# Walking the edge of a kinase: a minibinder, swap by swap

Let's start with the surface our binder covers. On the target it takes in an exposed strand, from Lys23 to Asp29. Beside that lie a helix face with Thr13, Glu14 and Tyr17, the greasy pair Leu43 and Leu45, and a loop around Arg31, Cys32 and Ser33. So one patch offers open backbone, some grease, and charges of both signs.

The target is adenosylcobinamide kinase from Eubacteriales, an enzyme of cobalamin (vitamin B12) biosynthesis; the sequence may be one domain of it.

Target sequence: MIFITGGQAQGKTEFAYSFFQDKDIAAADGRCSGYGEALEAELILHLECYVLRLMQEGTDPAVFAGELIEKNGGAVVVADEIGCGIVPADAFAREYREKDGRVCQKIAAFSDEVYRVVCGLGSRIK

The binder is an 80-residue minibinder.

Starting binder sequence: GNLIRLFLLARIGGKERLIRVEAKTEKSVIEELKETVKKAERKGLTTVIISNISEVKDNPEFIAFIEELKKRIKKVELEN

Computed backbone of the complex, before any changes:
């Protein structure tokens, strides 16, 4: 697994494409794609949105992270960094930061390579 | 570097695809986009998000293509 993180609009999708030779790949987007589609995708976008959706549905996002590792351990996974520099005031937003952080730790620990993208530049951190 | 790239997050025949469209000029990338979308429509394109549009967003040919595409495709969205 390759895990790619960074701030919103930092060029993470373009960086993620550098791991693929094909111009047309199987994808899943946490904003709109099903959870089952993520288990079969070559590229998973917006992992933080899957975490949010699972929380809103009352499901533990760590279970989904475990399924990704077990069933799709070869995927490239992209997540926006959330909660950078600001502590949320409400309890749900604090729980979201905490659960997203735990999911990202689990994915990063499993991944062979981890990158952070800033201004279109990918830096390997694992 | 010297390539203009567009990314299409497209639902084609019930499957999600990410498709890279790239060329050296605005004219060429828009032509490649049109051809890519035409092929996708034949295979059952239902929704598309076109991203990384900063270099083409003000081009009259791109704007006209998107306006026409919205008449044929139920959901068409643009992102920078």

Everything you hear today about structure or binding is computed; none of it has been measured.

In the starting model, binder strand 2 lies along the target strand. The backbones of binder Glu16, Leu18 and Arg20 pair with target Ala27, Ile25 and Lys23. Around that core, binder Arg5 and Arg11 form salt bridges with target Glu14 and Glu37, binder Arg17 with Asp24, binder Glu22 with Lys23, and binder Glu79 with Arg31. Binder Phe7 rests against Glu14 and Tyr17.

In each round, swaps are made in the parent sequence, meaning the best design so far. If the prediction improves, the variant becomes the new parent; otherwise the parent stays. Try guessing each result from the swap alone.

## Round 1: Leu3→Pro

We begin in a loop near the binder's start, with Leu3→Pro. The variant is predicted to keep the affinity of the parent sequence, which stays in place. Leu3 has no steady contact with the target, and neither does Pro3. With nothing at the interface to lose, a level result is what we would expect.

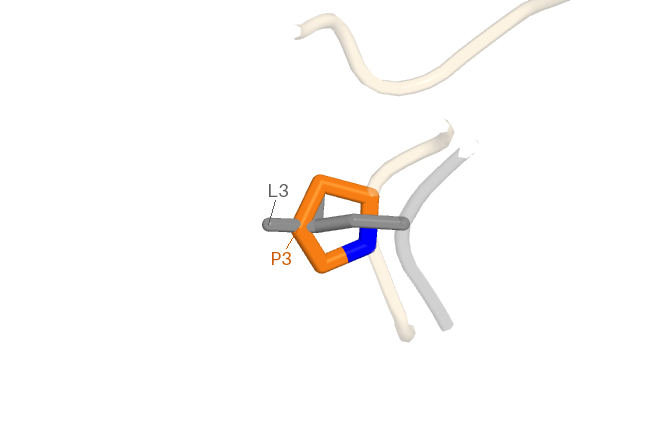
Close-up of Leu3→Pro, with the old side chain gray and the new one orange; no target residue is close enough to be drawn. These views use one predicted model apiece and draw its polar contacts as dashes; the text follows the consensus of the predictions, so the two can differ.

## Round 2: Leu9→Ile

Next is Leu9→Ile on strand 1, a swap between two greasy side chains of equal size. The variant's predicted grip on the target is looser than before, so the parent sequence stays. Leu9 touches target Asp29; Ile9 keeps that contact and adds Leu45. Elsewhere, the backbone hydrogen bond from binder Arg20 to target Tyr17 disappears. That loss may contribute, but the contacts at position 9 itself don't explain the drop.

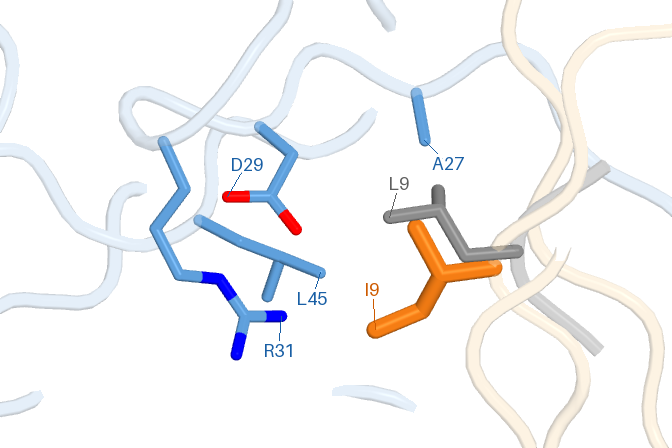
Close-up of Leu9→Ile, with target residues Ala27, Asp29, Arg31 and Leu45.

## Round 3: Glu79→Pro

Now to strand 4, near the binder's end, for Glu79→Pro. For the notebook: set against the parent sequence, this variant is predicted to underperform, and it is not carried forward. Glu79 forms a salt bridge with target Arg31, while Pro79 has no steady contact at all. The likely reason is simple: proline has no charge to offer an arginine. The Arg20 backbone bond to Tyr17 is lost here too.

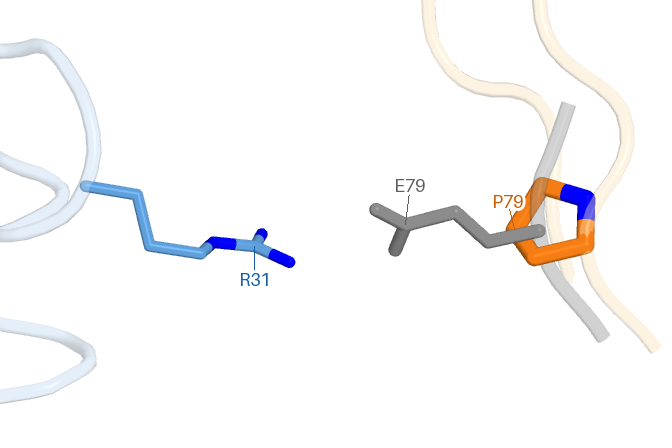
Close-up of Glu79→Pro, with target residue Arg31.

## Round 4: Arg17→Lys, Ile19→Tyr, Glu79→Tyr

Three swaps come together: Arg17→Lys and Ile19→Tyr on strand 2, and Glu79→Tyr on strand 4. For this variant, predicted affinity falls relative to the parent sequence, which we keep. Lys17 holds the salt bridge to target Asp24 but loses Arg17's side-chain hydrogen bond to that residue's backbone, along with the contact to Ala26. Tyr19 still rests on Asp24. Tyr79 lies against Arg31 without the salt bridge, and that missing charge pair may be part of the cost. The three effects can't be separated.

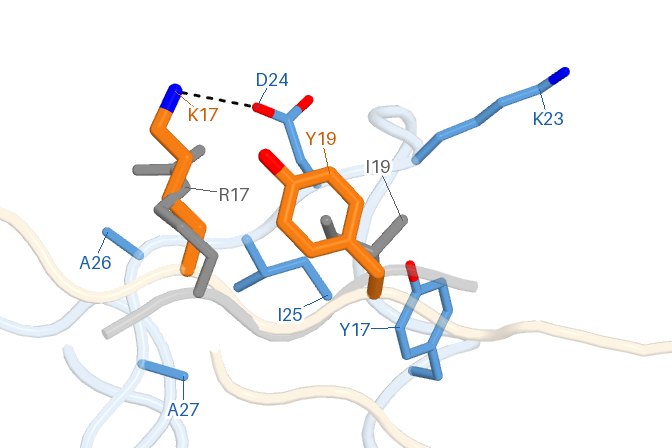
Close-up of Arg17→Lys and Ile19→Tyr, with target residues Tyr17, Lys23, Asp24, Ile25, Ala26 and Ala27.

## Round 5: Leu18→Ala

Back to the middle of strand 2, with a single swap, Leu18→Ala. The modelling suggests much better binding to the target, and this variant becomes the parent sequence. Leu18 touches target Thr13, Tyr17 and Ile25. Ala18 gives up Thr13 but keeps the other two, as well as the backbone pairing with Ile25. Nearby, Arg20 now reaches the backbone of Tyr17 with its side chain instead of its own backbone. Fewer contacts and a better prediction: perhaps the smaller side chain simply fits this spot with less crowding.

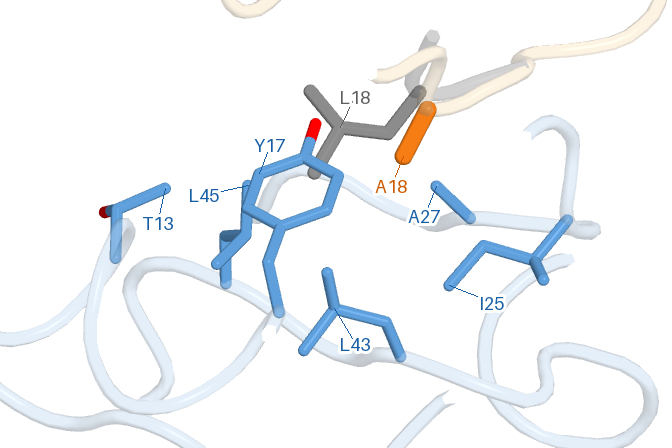
Close-up of Leu18→Ala, with target residues Thr13, Tyr17, Ile25, Ala27, Leu43 and Leu45.

## Round 6: Ile19→Asn

One step along the strand, we try Ile19→Asn. The variant is predicted to lose a great deal of affinity for the target, so the parent sequence stands. Yet the listed contact is unchanged: Ile19 rests against target Asp24, and so does Asn19. The contacts therefore don't account for so large a fall. Trading a greasy side chain for a polar one may matter, but that is only an inference.

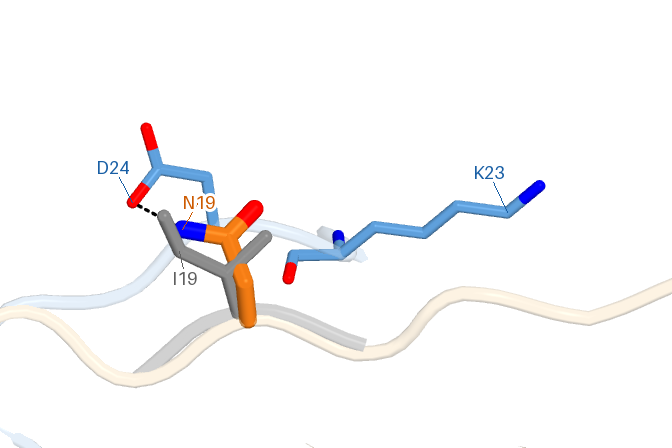
Close-up of Ile19→Asn, with target residues Lys23 and Asp24.

## Round 7: Glu79→Trp

We return to strand 4 with Glu79→Trp, this time a large aromatic. The variant's modelled grip is looser than before, and the parent sequence stays. Glu79 pairs its charge with target Arg31; Trp79 makes only a marginal contact with the same residue. Size doesn't seem to make up for the missing negative charge.

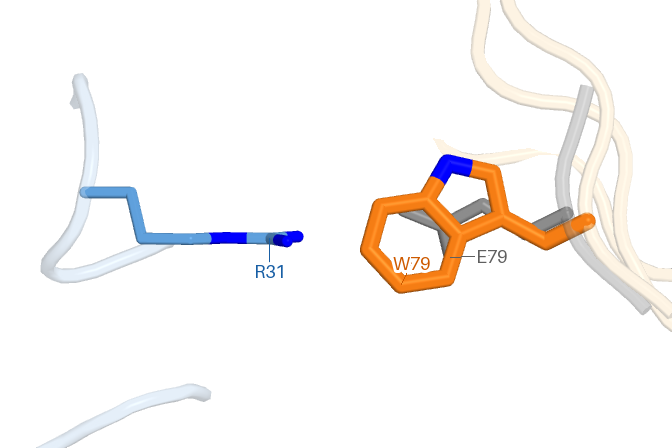
Close-up of Glu79→Trp, with target residue Arg31.

## Round 8: Arg17→Glu, Ile19→Ser, Arg20→Asn

Strand 2 takes three swaps at once: Arg17→Glu, Ile19→Ser and Arg20→Asn. Against the parent sequence, this set is predicted to underperform badly, and it is dropped. The model no longer settles on a dependable placement for the binder, so there are no new contacts to trust. What is at stake is clear from the parent: Arg17's salt bridge to target Asp24, Ile19's contact with the same residue, and Arg20's side-chain hydrogen bonds to the backbones of Tyr17, Phe20 and Gln21. Glu17 would put a negative charge where Asp24 already has one, a likely problem, though the set can't show how much each swap costs.

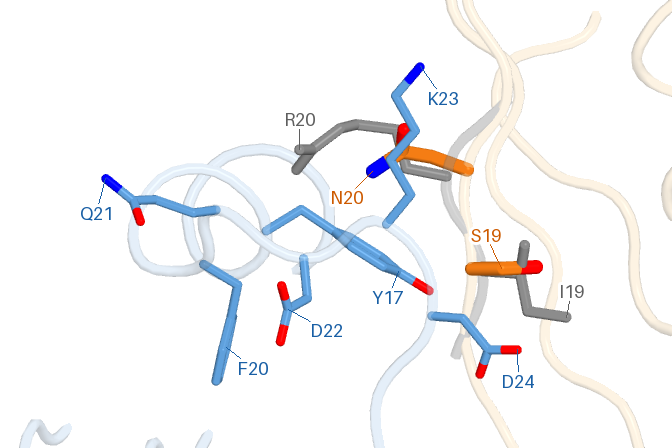
Close-up of Arg20→Asn and Ile19→Ser, the variant laid onto the earlier design's pose, with target residues Tyr17, Phe20, Gln21, Asp22, Lys23 and Asp24.

## Round 9: Ala18→Glu

Position 18 comes up again, now as Ala18→Glu. Relative to the parent sequence, predicted affinity falls sharply, and alanine stays. Ala18 sits against target Tyr17 and Ile25. Glu18 keeps the backbone pairing with Ile25, but its side chain leaves both neighbors and lies against Leu43 instead. A larger, charged group beside greasy leucine is a plausible reason for the loss. Arg20's side-chain bond to the Tyr17 backbone goes as well.

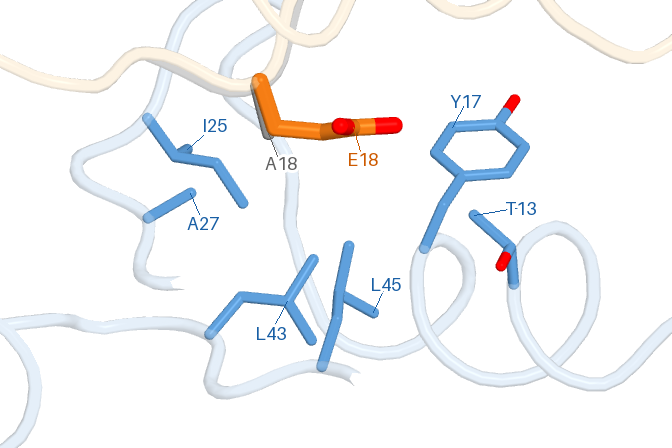
Close-up of Ala18→Glu, with target residues Thr13, Tyr17, Ile25, Ala27, Leu43 and Leu45.

## Round 10: Asn52→Leu

Out to a binder loop for Asn52→Leu. The modelling suggests unchanged binding to the target, so the parent sequence stays. Asn52 has only a glancing contact with target Glu14, whereas Leu52 rests squarely against it. That extra contact brings no predicted benefit, perhaps because a greasy side chain has little to offer a charged one. Binder Arg20 also loses its side-chain contact with Lys23.

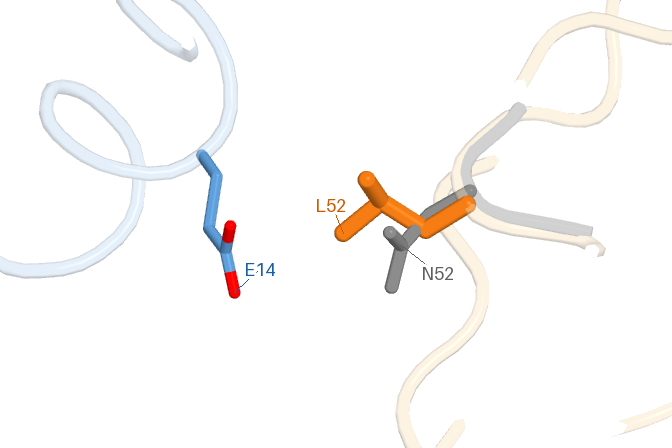
Close-up of Asn52→Leu, with target residue Glu14.

## Round 11: Glu22→His

At the far end of strand 2 we make the swap Glu22→His. The variant is expected to lose affinity for the target, and the parent sequence is kept. Glu22 both touches target Lys23 and forms a salt bridge with it. His22 keeps the touch but not the salt bridge. Losing a negative charge opposite a lysine is the likely cost.

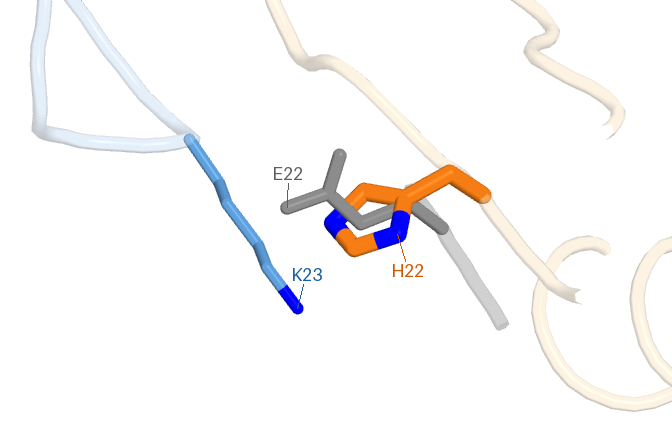
Close-up of Glu22→His, with target residue Lys23.

## Round 12: Glu16→Met

At the other end of strand 2, the swap is Glu16→Met. The variant's predicted grip on the target is tighter than before, and it becomes the new parent sequence. The listed contacts are the same on both sides of the swap: backbone pairing with target Ala27, and side-chain contact with that residue. So they don't explain the gain. An uncharged side chain may simply suit a greasy neighbor like alanine better.

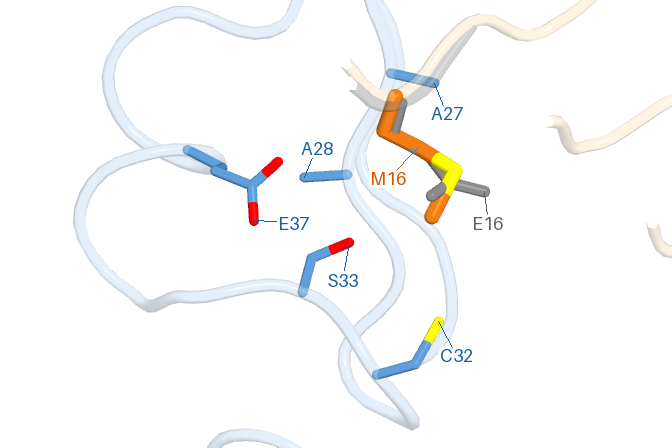
Close-up of Glu16→Met, with target residues Ala27, Ala28, Cys32, Ser33 and Glu37.

## Round 13: Leu9→Ile, Arg20→Met, Ser54→Ala

Another trio: Leu9→Ile on strand 1, Arg20→Met on strand 2, and Ser54→Ala in a loop. Measured against the parent sequence, the set is predicted to outperform it, and all three swaps are carried forward. Ile9 keeps the contacts with target Asp29 and Leu45. Met20 gives up the arginine's side-chain hydrogen bonds but still touches Tyr17 and Lys23, and its backbone bonds to both. Position 54 has no steady contact before or after. Removing a positive charge beside Lys23 may help, but no single swap can take the credit. Leu9→Ile alone looked worse in the starting design.

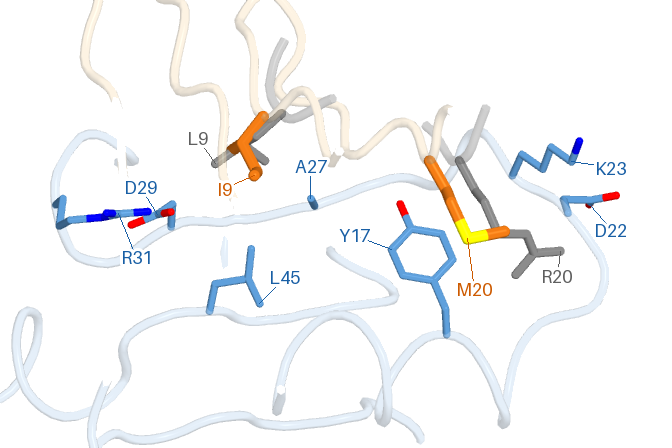
Close-up of Arg20→Met and Leu9→Ile, with target residues Tyr17, Asp22, Lys23, Ala27, Asp29, Arg31 and Leu45.

## Round 14: Asn80→Tyr

At the binder's last residue, we have Asn80→Tyr. Predicted affinity stays level with the parent sequence, which remains in place. Asn80 only grazes target Ala9, and Tyr80 does no more. The larger aromatic ring finds no extra purchase, which fits the flat result.

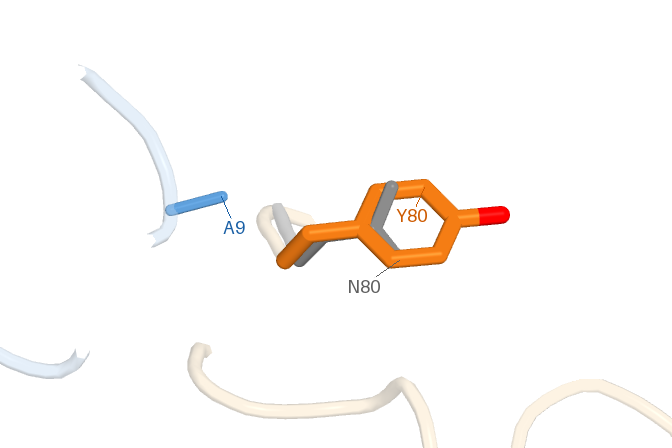
Close-up of Asn80→Tyr, with target residue Ala9.

## Round 15: Phe7→Met, Thr47→Asn, Glu79→Lys

Three strands change together: Phe7→Met on strand 1, Thr47→Asn on strand 3, and Glu79→Lys on strand 4. The modelling suggests far poorer binding to the target, and the parent sequence stays. Met7 keeps Thr13 and Tyr17 but loses Glu14. Asn47 loses the contact with Cys32. Lys79 replaces a salt bridge to Arg31, and a hydrogen bond to His46, with a positive charge near another positive charge. That repulsion is a likely contributor, though the set hides each swap's share.

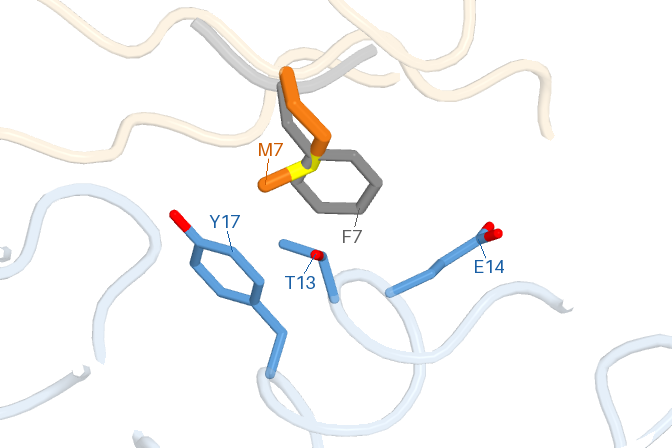
Close-up of Phe7→Met, with target residues Thr13, Glu14 and Tyr17.

## Round 16: Ile19→Met

Here position 19 returns as Ile19→Met, one greasy side chain for another. The variant is predicted to lose affinity for the target, and isoleucine stays. Met19 keeps both the backbone bond to target Tyr17 and the contact with Asp24. Farther away, binder Thr47 loses Cys32 and Glu79 loses its hydrogen bond to His46. Why a swap at position 19 should go with those losses, the contacts don't say.

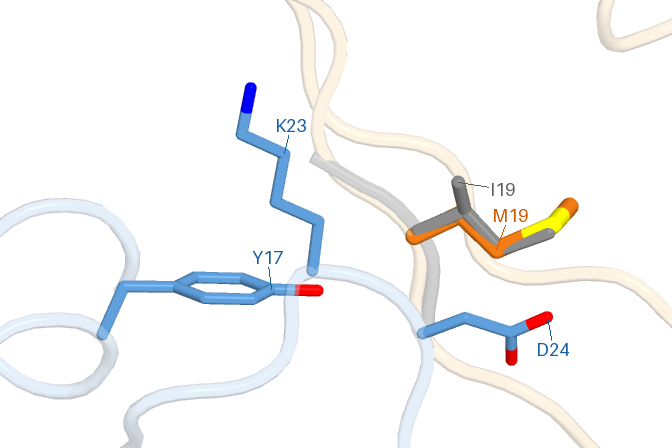
Close-up of Ile19→Met, with target residues Tyr17, Lys23 and Asp24.

## What this target wants from a binder

The best design overall is the parent sequence set in round 13. It carries Leu9→Ile, Glu16→Met, Leu18→Ala, Arg20→Met and Ser54→Ala, and is predicted to bind far better than the starting design.

Final binder sequence: GNLIRLFLIARIGGKMRAIMVEAKTEKSVIEELKETVKKAERKGLTTVIISNIAEVKDNPEFIAFIEELKKRIKKVELEN

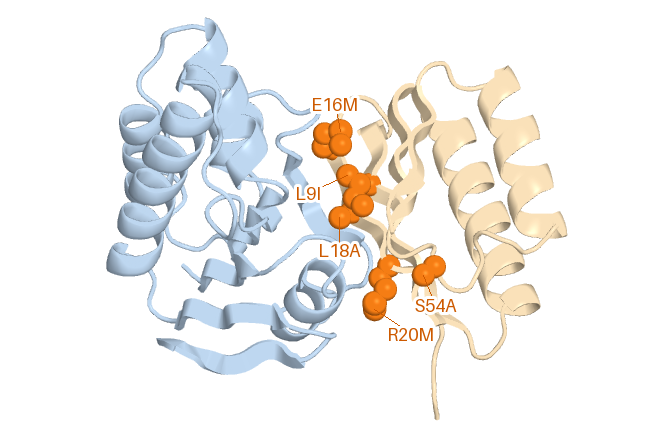
The whole final complex, target pale blue and binder pale orange, with the side chains that differ from the start shown as orange spheres.

The predictions favor a binder strand paired with the target's Lys23 to Ala27 stretch, with side chains chosen position by position. At 18, they favor small: alanine beats both leucine and glutamate. At 19, they favor isoleucine; asparagine and methionine each do worse alone. At 16, they favor methionine over glutamate.

Charges should answer the target's own. Glutamate at 22 suits Lys23, and glutamate at 79 suits Arg31, where proline and tryptophan each fall short alone. Arginine at 17 faces Asp24 and looks worth keeping, though its replacements were only tried in sets. The same doubt covers Phe7 and Thr47. Arg5 and Arg11, never changed, keep their salt bridges to Glu14 and Glu37 in the final model.

Isoleucine at 9 and methionine at 20 are favored only as part of their set. Positions 3, 52 and 80 tolerate the swaps tried, with no predicted gain.

What to avoid, then, is bulk or charge at 18, a polar residue at 19, and the loss of a charge that pairs with the target. And don't just count contacts: the large gain at 18 came with fewer of them.